The starting design was an 89-residue minibinder, modelled with its first two helices lying against a largely helical face of bacterioferritin, the bacterial iron-storage protein.

Target sequence: MNQKVIDLLNEARARELGAISQYMTQHYELEDTQFGKLAERLKAIGVEEMRHAEALAERILFLGGLPVTKPSGETKRKEEIPALLRTDIGLEQEAVAMYNRSAGICAQEGDNVSRNLFEKLAKEEEEHLDEFENTADHVDKLGAAYLATLTG

Starting binder sequence: MKAKEFIREVMKDFKVGEKANAIANFIVILNIFVDNPAFSKKEKLELLDFVLKELKEKKPKTDDPEVLKKRKELVEIAKELKKEIEKMN

A model of the two together, with the target as the first chain:
Amino acid sequence: MNQKVIDLLNEARARELGAISQYMTQHYELEDTQFGKLAERLKAIGVEEMRHAEALAERILFLGGLPVTKPSGETKRKEEIPALLRTDIGLEQEAVAMYNRSAGICAQEGDNVSRNLFEKLAKEEEEHLDEFENTADHVDKLGAAYLATLTG
Amino acid sequence: MKAKEFIREVMKDFKVGEKANAIANFIVILNIFVDNPAFSKKEKLELLDFVLKELKEKKPKTDDPEVLKKRKELVEIAKELKKEIEKMN
């Protein structure tokens, strides 16, 4: 049983649970304010984070660990869209950095299956980051005109 | 309504009725949703009633004792969460 790898997987799982909470909160708040297209993207990304949390739990159990149940961080509420996007960018940047570092440590520990899991997750979080950064850039450059395209 | 459709998709996609670990992960996700401050008291109760209804109407497709145990645990957790939400303002 490699406790160092288990601890990394559980740190990631806690982050994924926090991301689920954040993106689903944003989904429901944006539906309440009629930004349905953005709300649907946040729901879809939240579902992807649920798949990440499941994959991490399965790996933790295989290694003989116990998957954590508590999300890390605190969910932010009722943010205007620019601040909402900055929150999401920060969460994804943190994930990319965490998963790349964790992949390196797993390699040093001789656990290539966990390394490959972290590398796969890092790639998926980079895709989320790119989407949020592009959306934020469009909001910054186009303002109300672009916000109108996010209604739904 | 939309939360009900989403939770049904999660229960189906993650094979909640078929794998004990899937049920355990669903319990964690359910708690995150019930703790979600974007939901009103009414919406939280409707979500919990929907989960309980789905479990009552759809029987497990396995006799695996761990699945049956976790399924019972999910029912009890949903009932307890419902009672706690009913006591809130």
């Amino acid at each position: 049983m490699n406790q160092k790898v288990i601890d990394l997987l559980n740190e990631a799982r806690a982050r994924e649970l926090g991301a689920i909470s954040q993106y689903m909160t944003q989904h429901y708040e944006l539906e309440d304010t009629q930004f349905g297209k953005l709300a649907e993207r946040l729901k879809a990304i939240g579902v992807e984070e649920m798949r990440h949390a499941e994959a991490l739990a399965e790996r933790i159990l295989f290694l003989g660990g116990l998957p954590v149940t508590k999300p890390s961080g605190e969910t932010k509420r009722k943010e205007e869209i620019p601040a909402l996007l900055r929150t999401d960018i920060g969460l994804e940047q943190e994930a990319v950095a965490m998963y790349n570092r964790s992949a390196g440590i797993c390699a040093q520990e001789g656990d290539n299956v966990s390394r490959n899991l972290f590398e796969k997750l890092a790639k998926e979080e980079e895709e989320h980051l790119d989407e949020f950064e592009n959306t934020a850039d469009h909001v910054d450059k186009l303002g109300a005109a672009y916000l109108a395209t996010l209604t739904g | 309504m939309k939360a009900k459709e989403f939770i049904r998709e999660v229960m189906k996609d993650f094979k909640v009725g078929e794998k004990a670990n899937a049920i355990a992960n669903f319990i964690v996700i359910l708690n995150i949703f019930v703790d979600n401050p974007a939901f009103s008291k009414k919406e939280k109760l409707e979500l919990l009633d929907f989960v309980l209804k789905e479990l009552k109407e759809k029987k497990p497709k396995t006799d695996d004792p761990e699945v049956l145990k976790k399924r019972k645990e999910l029912v009890e957790i949903a009932k307890e969460l419902k009672k706690e939400i009913e006591k809130m303002n």

All structures here, and every gain, loss or tie in binding, were computational estimates rather than measurements.

The binder's F6, V10, F14, I29 and F33 gathered around target M50, while its V28 and I32 covered target L17. Polar contacts bordered this hydrophobic patch, and the loop after the second helix reached target T25, Y28 and R77. Each variant was made from the parent sequence, meaning the best design up to that point.

The first variant combined N25->D and A38->D. Binder N25, on the second helix, hydrogen-bonded to target R13 and lay against E54, while A38, in the loop, grazed target T25, Y28, E29 and R77. Swapped into the parent sequence, the pair severely impaired predicted binding. No reliable pose emerged. Either carboxylate might have been repelled by a nearby target glutamate, but this variant could not separate them.

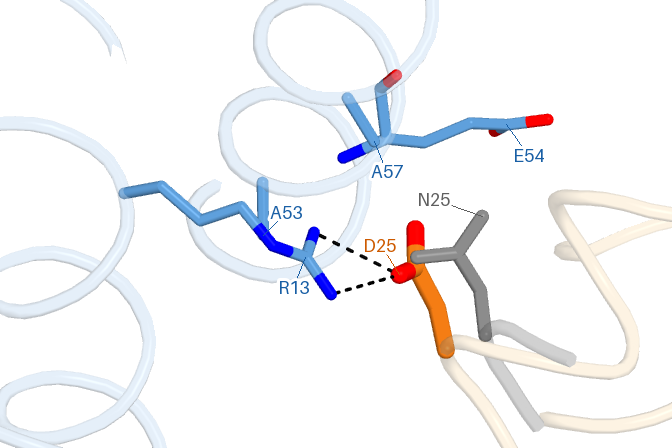
N25->D beside target R13, E54 and A57, with the old side chain gray, the new one orange and target residues blue. Only one of the repeated predictions is pictured each time, with dashes for its possible hydrogen bonds; a bond that most other predictions lack is treated as absent in the text.

N25->K put a long, positive side chain in place of the amide that bonded to target R13. It left the design a much weaker binder in the prediction, with no dependable placement. Lysine probably sat poorly beside the like charge of that arginine.

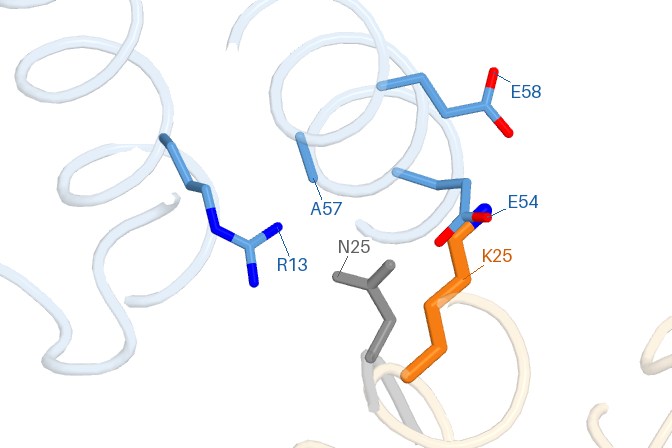
N25->K laid onto the parent's pose, with target R13, E54, A57 and E58.

F6->R replaced a first-helix ring that rested on target M24, K43, V47 and M50. Relative to the parent sequence, it made the modelled interaction far weaker. The binder could not be placed with confidence, plausibly because a charge had entered a mostly nonpolar site.

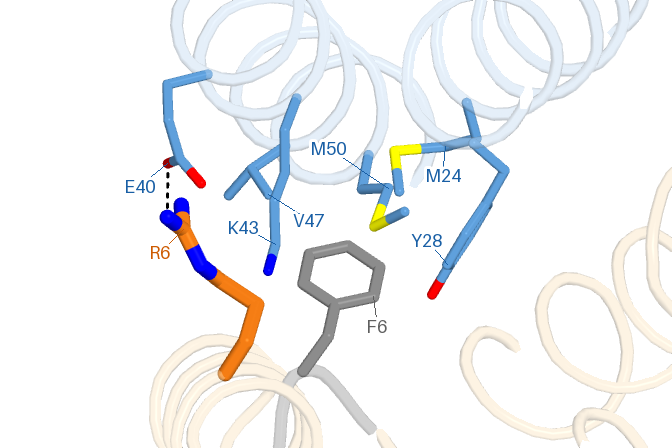
F6->R among target M24, K43, V47 and M50.

N36->H altered the loop residue that hydrogen-bonded to target T25. Set against the parent sequence, its predicted binding was judged far worse. The pose was uncertain, but the bulkier ring may have been unable to reproduce the geometry of the asparagine's bond.

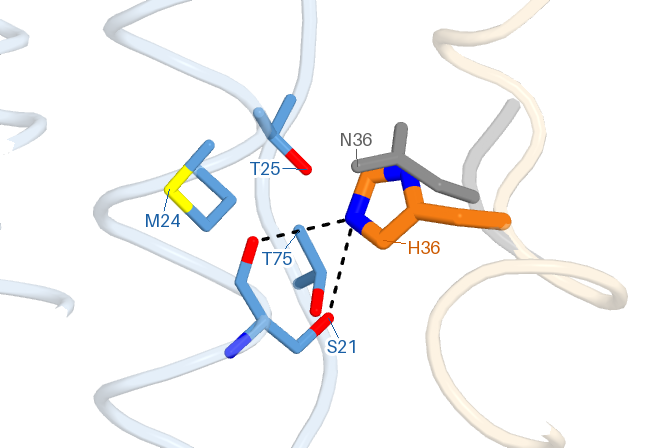
N36->H near target S21, M24 and T25.

V28->I came with P37->A. Binder V28 sat on target L17 and T69, and P37 lay against target R77, also making a backbone hydrogen bond to it. With both introduced, computed affinity fell sharply, and no convincing complex formed. Crowding by the extra methyl group or loosening of the loop could each have contributed.

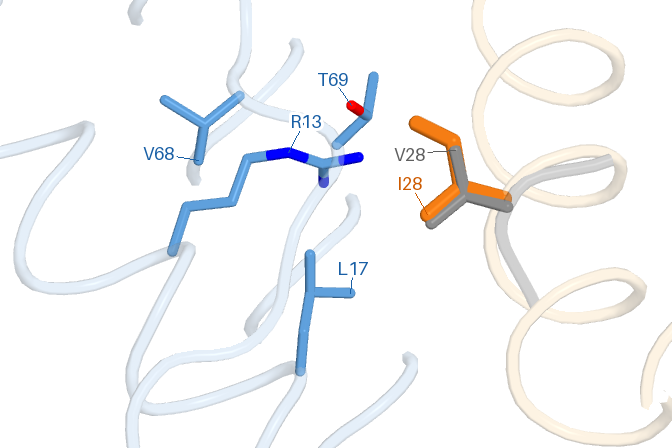
V28->I beside target R13, L17 and T69.

K2->N removed the lysine at the start of the first helix that formed a salt bridge with target E31. The predicted outcome, compared with the parent sequence, was a loss. There was no trustworthy pose to inspect, although a short, neutral amide could not have kept that ion pair.

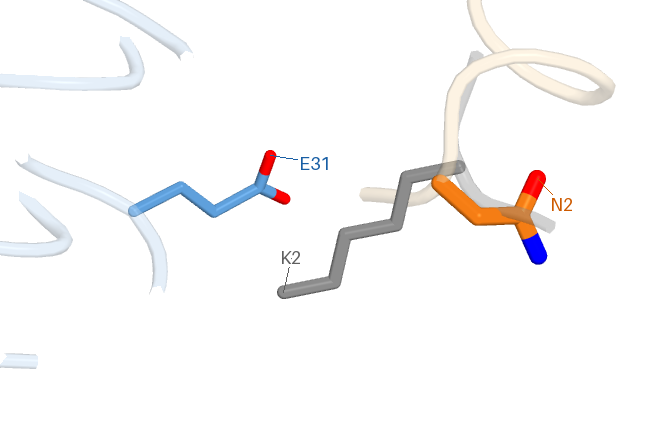
K2->N and target E31.

N25->D was then made alone, again changing the hydrogen-bond partner of target R13. In the parent sequence, this substitution did not appreciably alter predicted binding, and it was not kept. D25 formed a salt bridge with target R13 and still lay against E54, while binder K2 lost its bridge to target E31. The earlier double aspartate result therefore pointed to A38->D, alone or in combination.

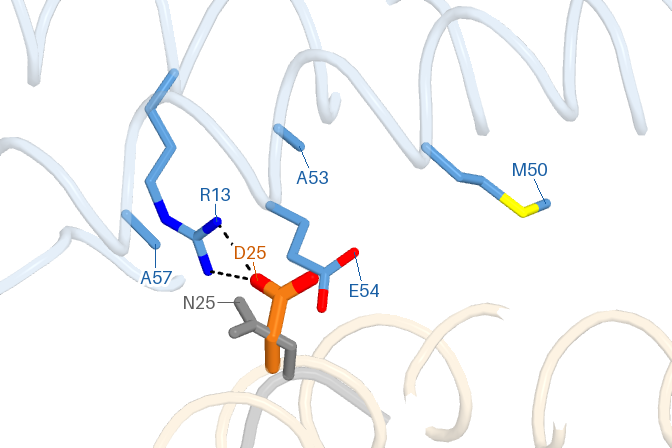
N25->D with target R13, M50 and E54.

F6->E and V28->I changed the ring beside target M24 and M50 and the valine on target L17 and T69. They left the design a far weaker predicted binder, without a settled pose. Burying a carboxylate among methionines was likely costly, but the isoleucine was never tested alone and could have shared the blame.

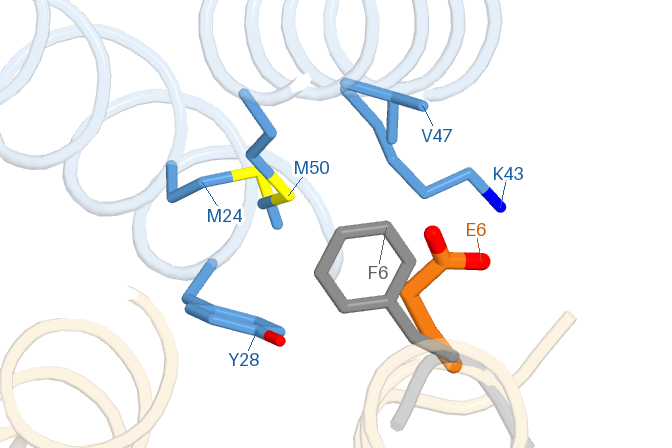
F6->E among target M24, K43, V47 and M50.

I32->Y was paired with A38->E. Binder I32 fitted against target L17 and S21, and A38 lay at the rim near target E29. Relative to the parent sequence, the pair made the computed interaction much weaker, and the binding mode was unresolved. Tyrosine may have been too large for its slot, or the glutamate may have been repelled by target E29.

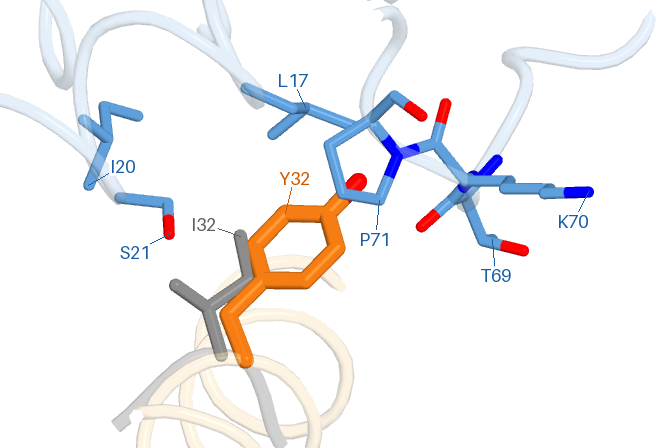
I32->Y laid onto the parent's pose, with target L17, I20, S21 and P71.

F14->Q exchanged a first-helix ring, which leaned on target M50 and R51, for a polar side chain. Its predicted binding was judged better than the parent's, and it became the parent sequence. Q14 still touched target M50, while binder N21 lost its packing on target L61. The contacts did not explain the gain, though glutamine may have better suited this charged edge of the patch.

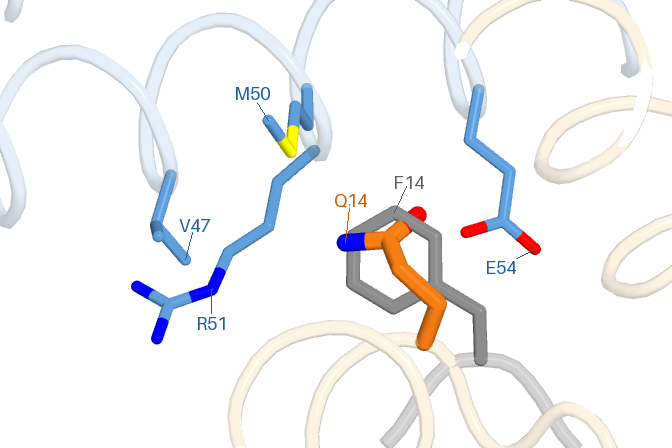
F14->Q beside target V47, M50, R51 and E54.

E9->D and A38->L were made in this new parent, where binder E9 formed a salt bridge with target K43 and A38 rested on target T25 and R77. With both introduced, expected affinity fell. D9 kept the bridge, and L38 added contacts with target Y28 and E29, so no lost contact accounted for the drop. The shorter acid might have strained its bridge, or leucine might have crowded the loop.

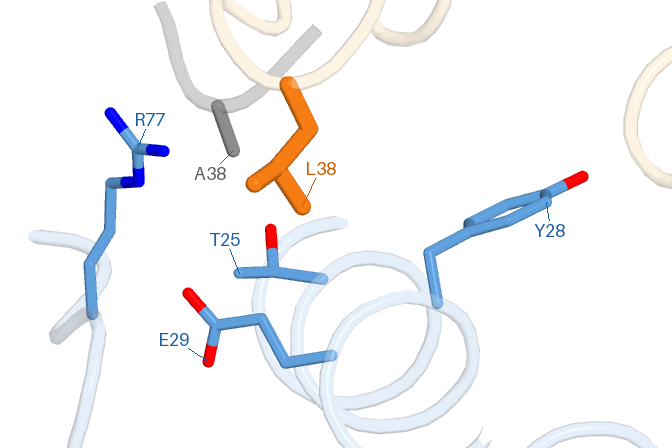
A38->L with target T25, Y28, E29 and R77.

F6->V and N21->V changed both interface helices. Binder F6 still covered target M24, K43, V47 and M50, whereas N21 only brushed target E54 and L61. The predicted outcome against the parent sequence was a large gain, and both were carried forward. V6 made just glancing contact with target M24, H27 and K43, and V21 settled against target E58. A smaller nonpolar residue at 6 may have let the helices seat differently, or V21 may have supplied useful packing, but neither was isolated.

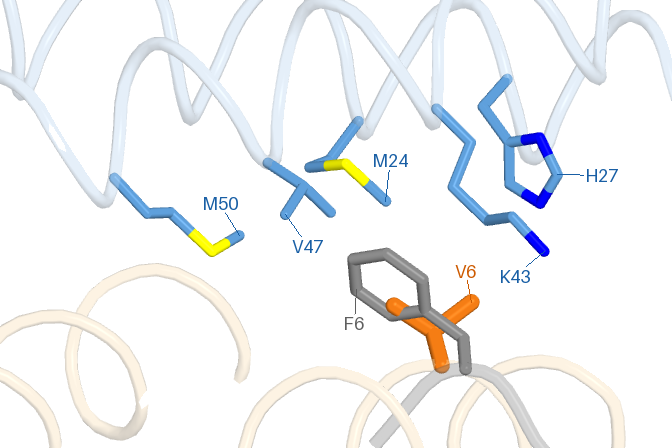
F6->V among target M24, H27, K43, V47 and M50.

V21->H replaced the new valine lying on target E58. Swapped into the parent sequence, it greatly impaired modelled binding. H21 hydrogen-bonded to target E54 and touched E58 and L61, and further contacts appeared elsewhere. However, the salt bridges from binder E9 to target K43 and binder K19 to target E54 disappeared, as did the contact of binder D13 with target V47. The larger residue apparently made its local contacts at the expense of the wider interface.

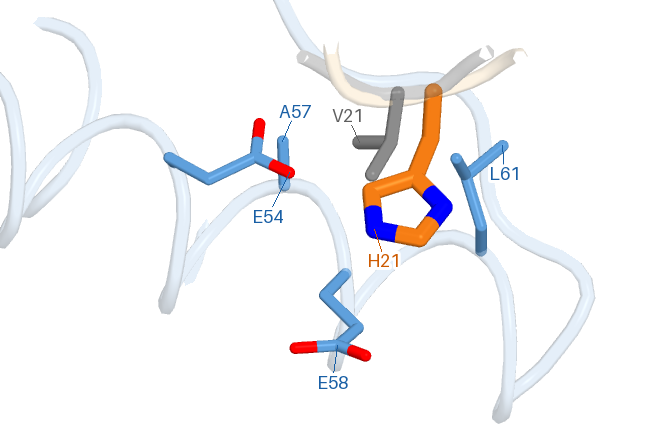
V21->H beside target E54, A57, E58 and L61.

A22->Y enlarged a second-helix alanine that scarcely reached target E54. It left the design a much weaker binder by computation. No credible pose was found, suggesting there was too little room for an aromatic ring.

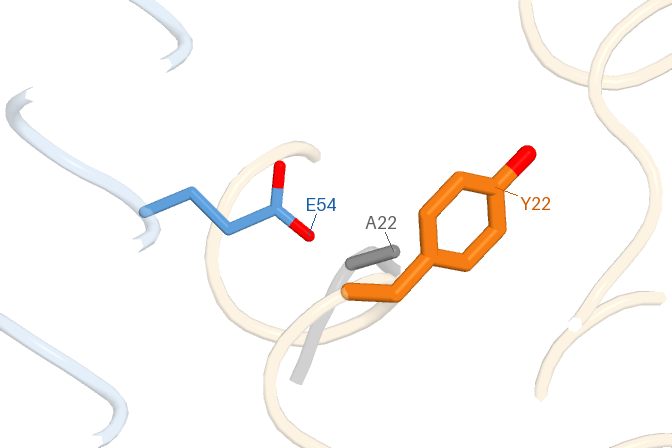
A22->Y and target E54.

I32->S and F33->L altered neighbours on the second helix, the first resting on target L17 and S21 and the second on target M24 and M50. Relative to the parent sequence, they made the predicted interaction far weaker. The complex was poorly defined, probably because together they stripped hydrophobic surface from the centre of the interface.

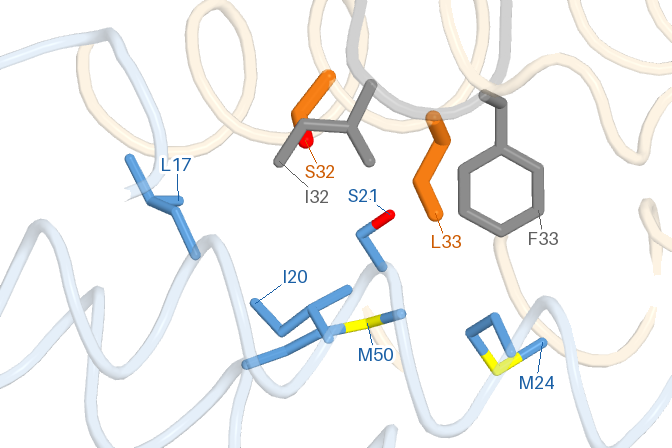
I32->S and F33->L with target L17, I20, S21, M24 and M50.

N25->D returned alongside M88->R. In this parent, binder N25 hydrogen-bonded to both target R13 and the backbone of target M50, while M88, near the binder's C terminus, had no lasting target contact. The variant's computed binding was judged far worse. D25 paired with target R13 but lost the backbone bond and sat close to the negative charge of target E54. Binder D13 and K19 also lost their respective contacts with target V47 and E54, and R88 stayed unengaged. Aspartate, tolerated earlier, may have cost more once the amide was donating a hydrogen bond, though an effect of R88 could not be excluded.

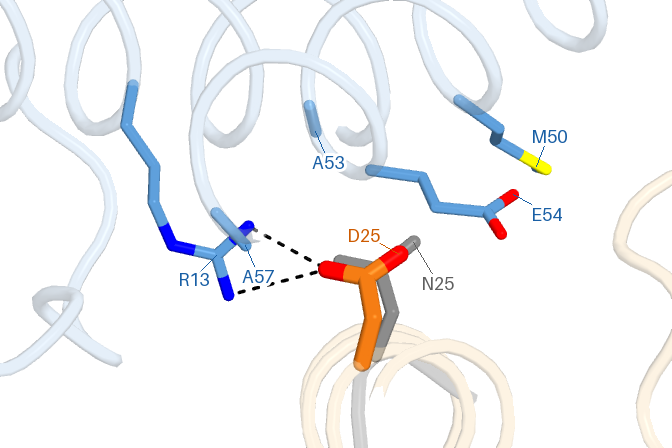
N25->D near target R13, M50, A53 and E54.

Q14->W was combined with A22->G. Binder Q14 now only skimmed target V47, M50, R51 and E54, and A22 was just within reach of target E54. With these introduced, predicted affinity fell. W14 found no stable contact and G22 remained marginal, while binder D13 again left target V47 and binder K19 lost its bridge to target E54. The bulky indole may have disturbed this edge without adding any packing.

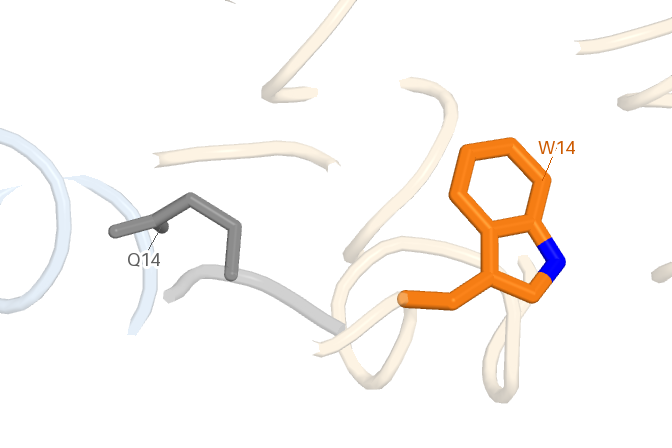
Q14->W with the old binder laid onto the new pose and no target residue near enough to draw.

A22->G was also paired with F39->L, changing the alanine near target E54 and the loop phenylalanine that lay on target Y28. Compared with the parent sequence, the predicted outcome was a gain, and both were kept. G22 still hardly met the target, and L39 stayed on target Y28. Binder A3 and F33 gained contact with that tyrosine, and I32 reached target I20. In exchange, binder E43 lost its hydrogen bond and packing with target Y28, and binder A38 left target R77. The smaller side chains may have allowed a closer fit, though the credit could not be divided.

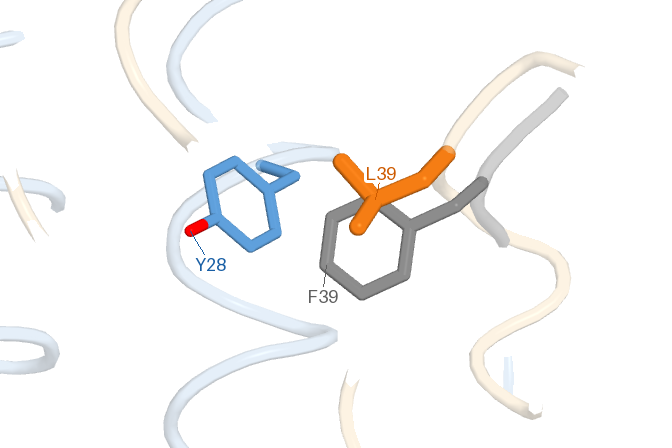
F39->L and target Y28.

That variant was the best design overall. It carried F6->V, F14->Q, N21->V, A22->G and F39->L, had a confidently modelled interface, and was predicted to bind far better than the start.

Final binder sequence: MKAKEVIREVMKDQKVGEKAVGIANFIVILNIFVDNPALSKKEKLELLDFVLKELKEKKPKTDDPEVLKKRKELVEIAKELKKEIEKMN

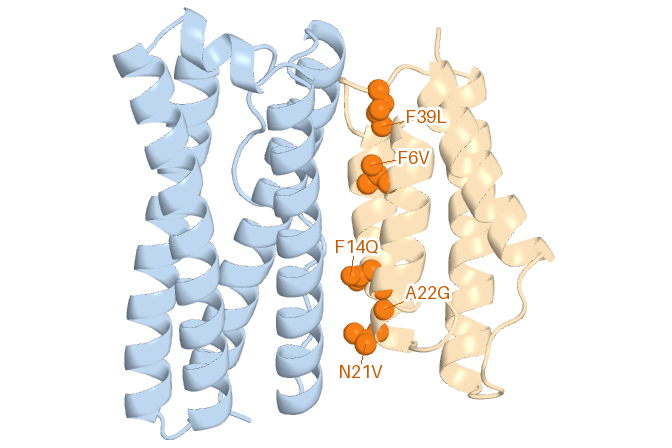
The final complex, with the target pale blue, the binder pale orange and side chains that differ from the start as orange spheres.

The predictions favored a binder that covered target L17, I20, M24 and M50 with closely fitting hydrophobic side chains. Binder V28, I29, I32 and F33 carried that centre, supported by V6 and V10, while binder A3, F33 and L39 surrounded target Y28. Around it, the preferred residues were modest in size: valine at 6 and 21, glutamine at 14, glycine at 22 and leucine at 39, although only the glutamine was tested alone.

At the rim, the models favored asparagines at binder 25 and 36 for hydrogen bonds to target R13 and T25, with P37 retained against target R77. Complementary charges completed the interface, with binder E9 facing target K43, binder D13 facing target R51, and binder K19 facing target E54 and E58. The predictions argued against a charge at 6, lysine at 25, and rings at 21, 22 or 36. On the less certain evidence of paired substitutions, they also discouraged resizing I32 or F33, tryptophan at 14, and acidic or bulky residues at 38.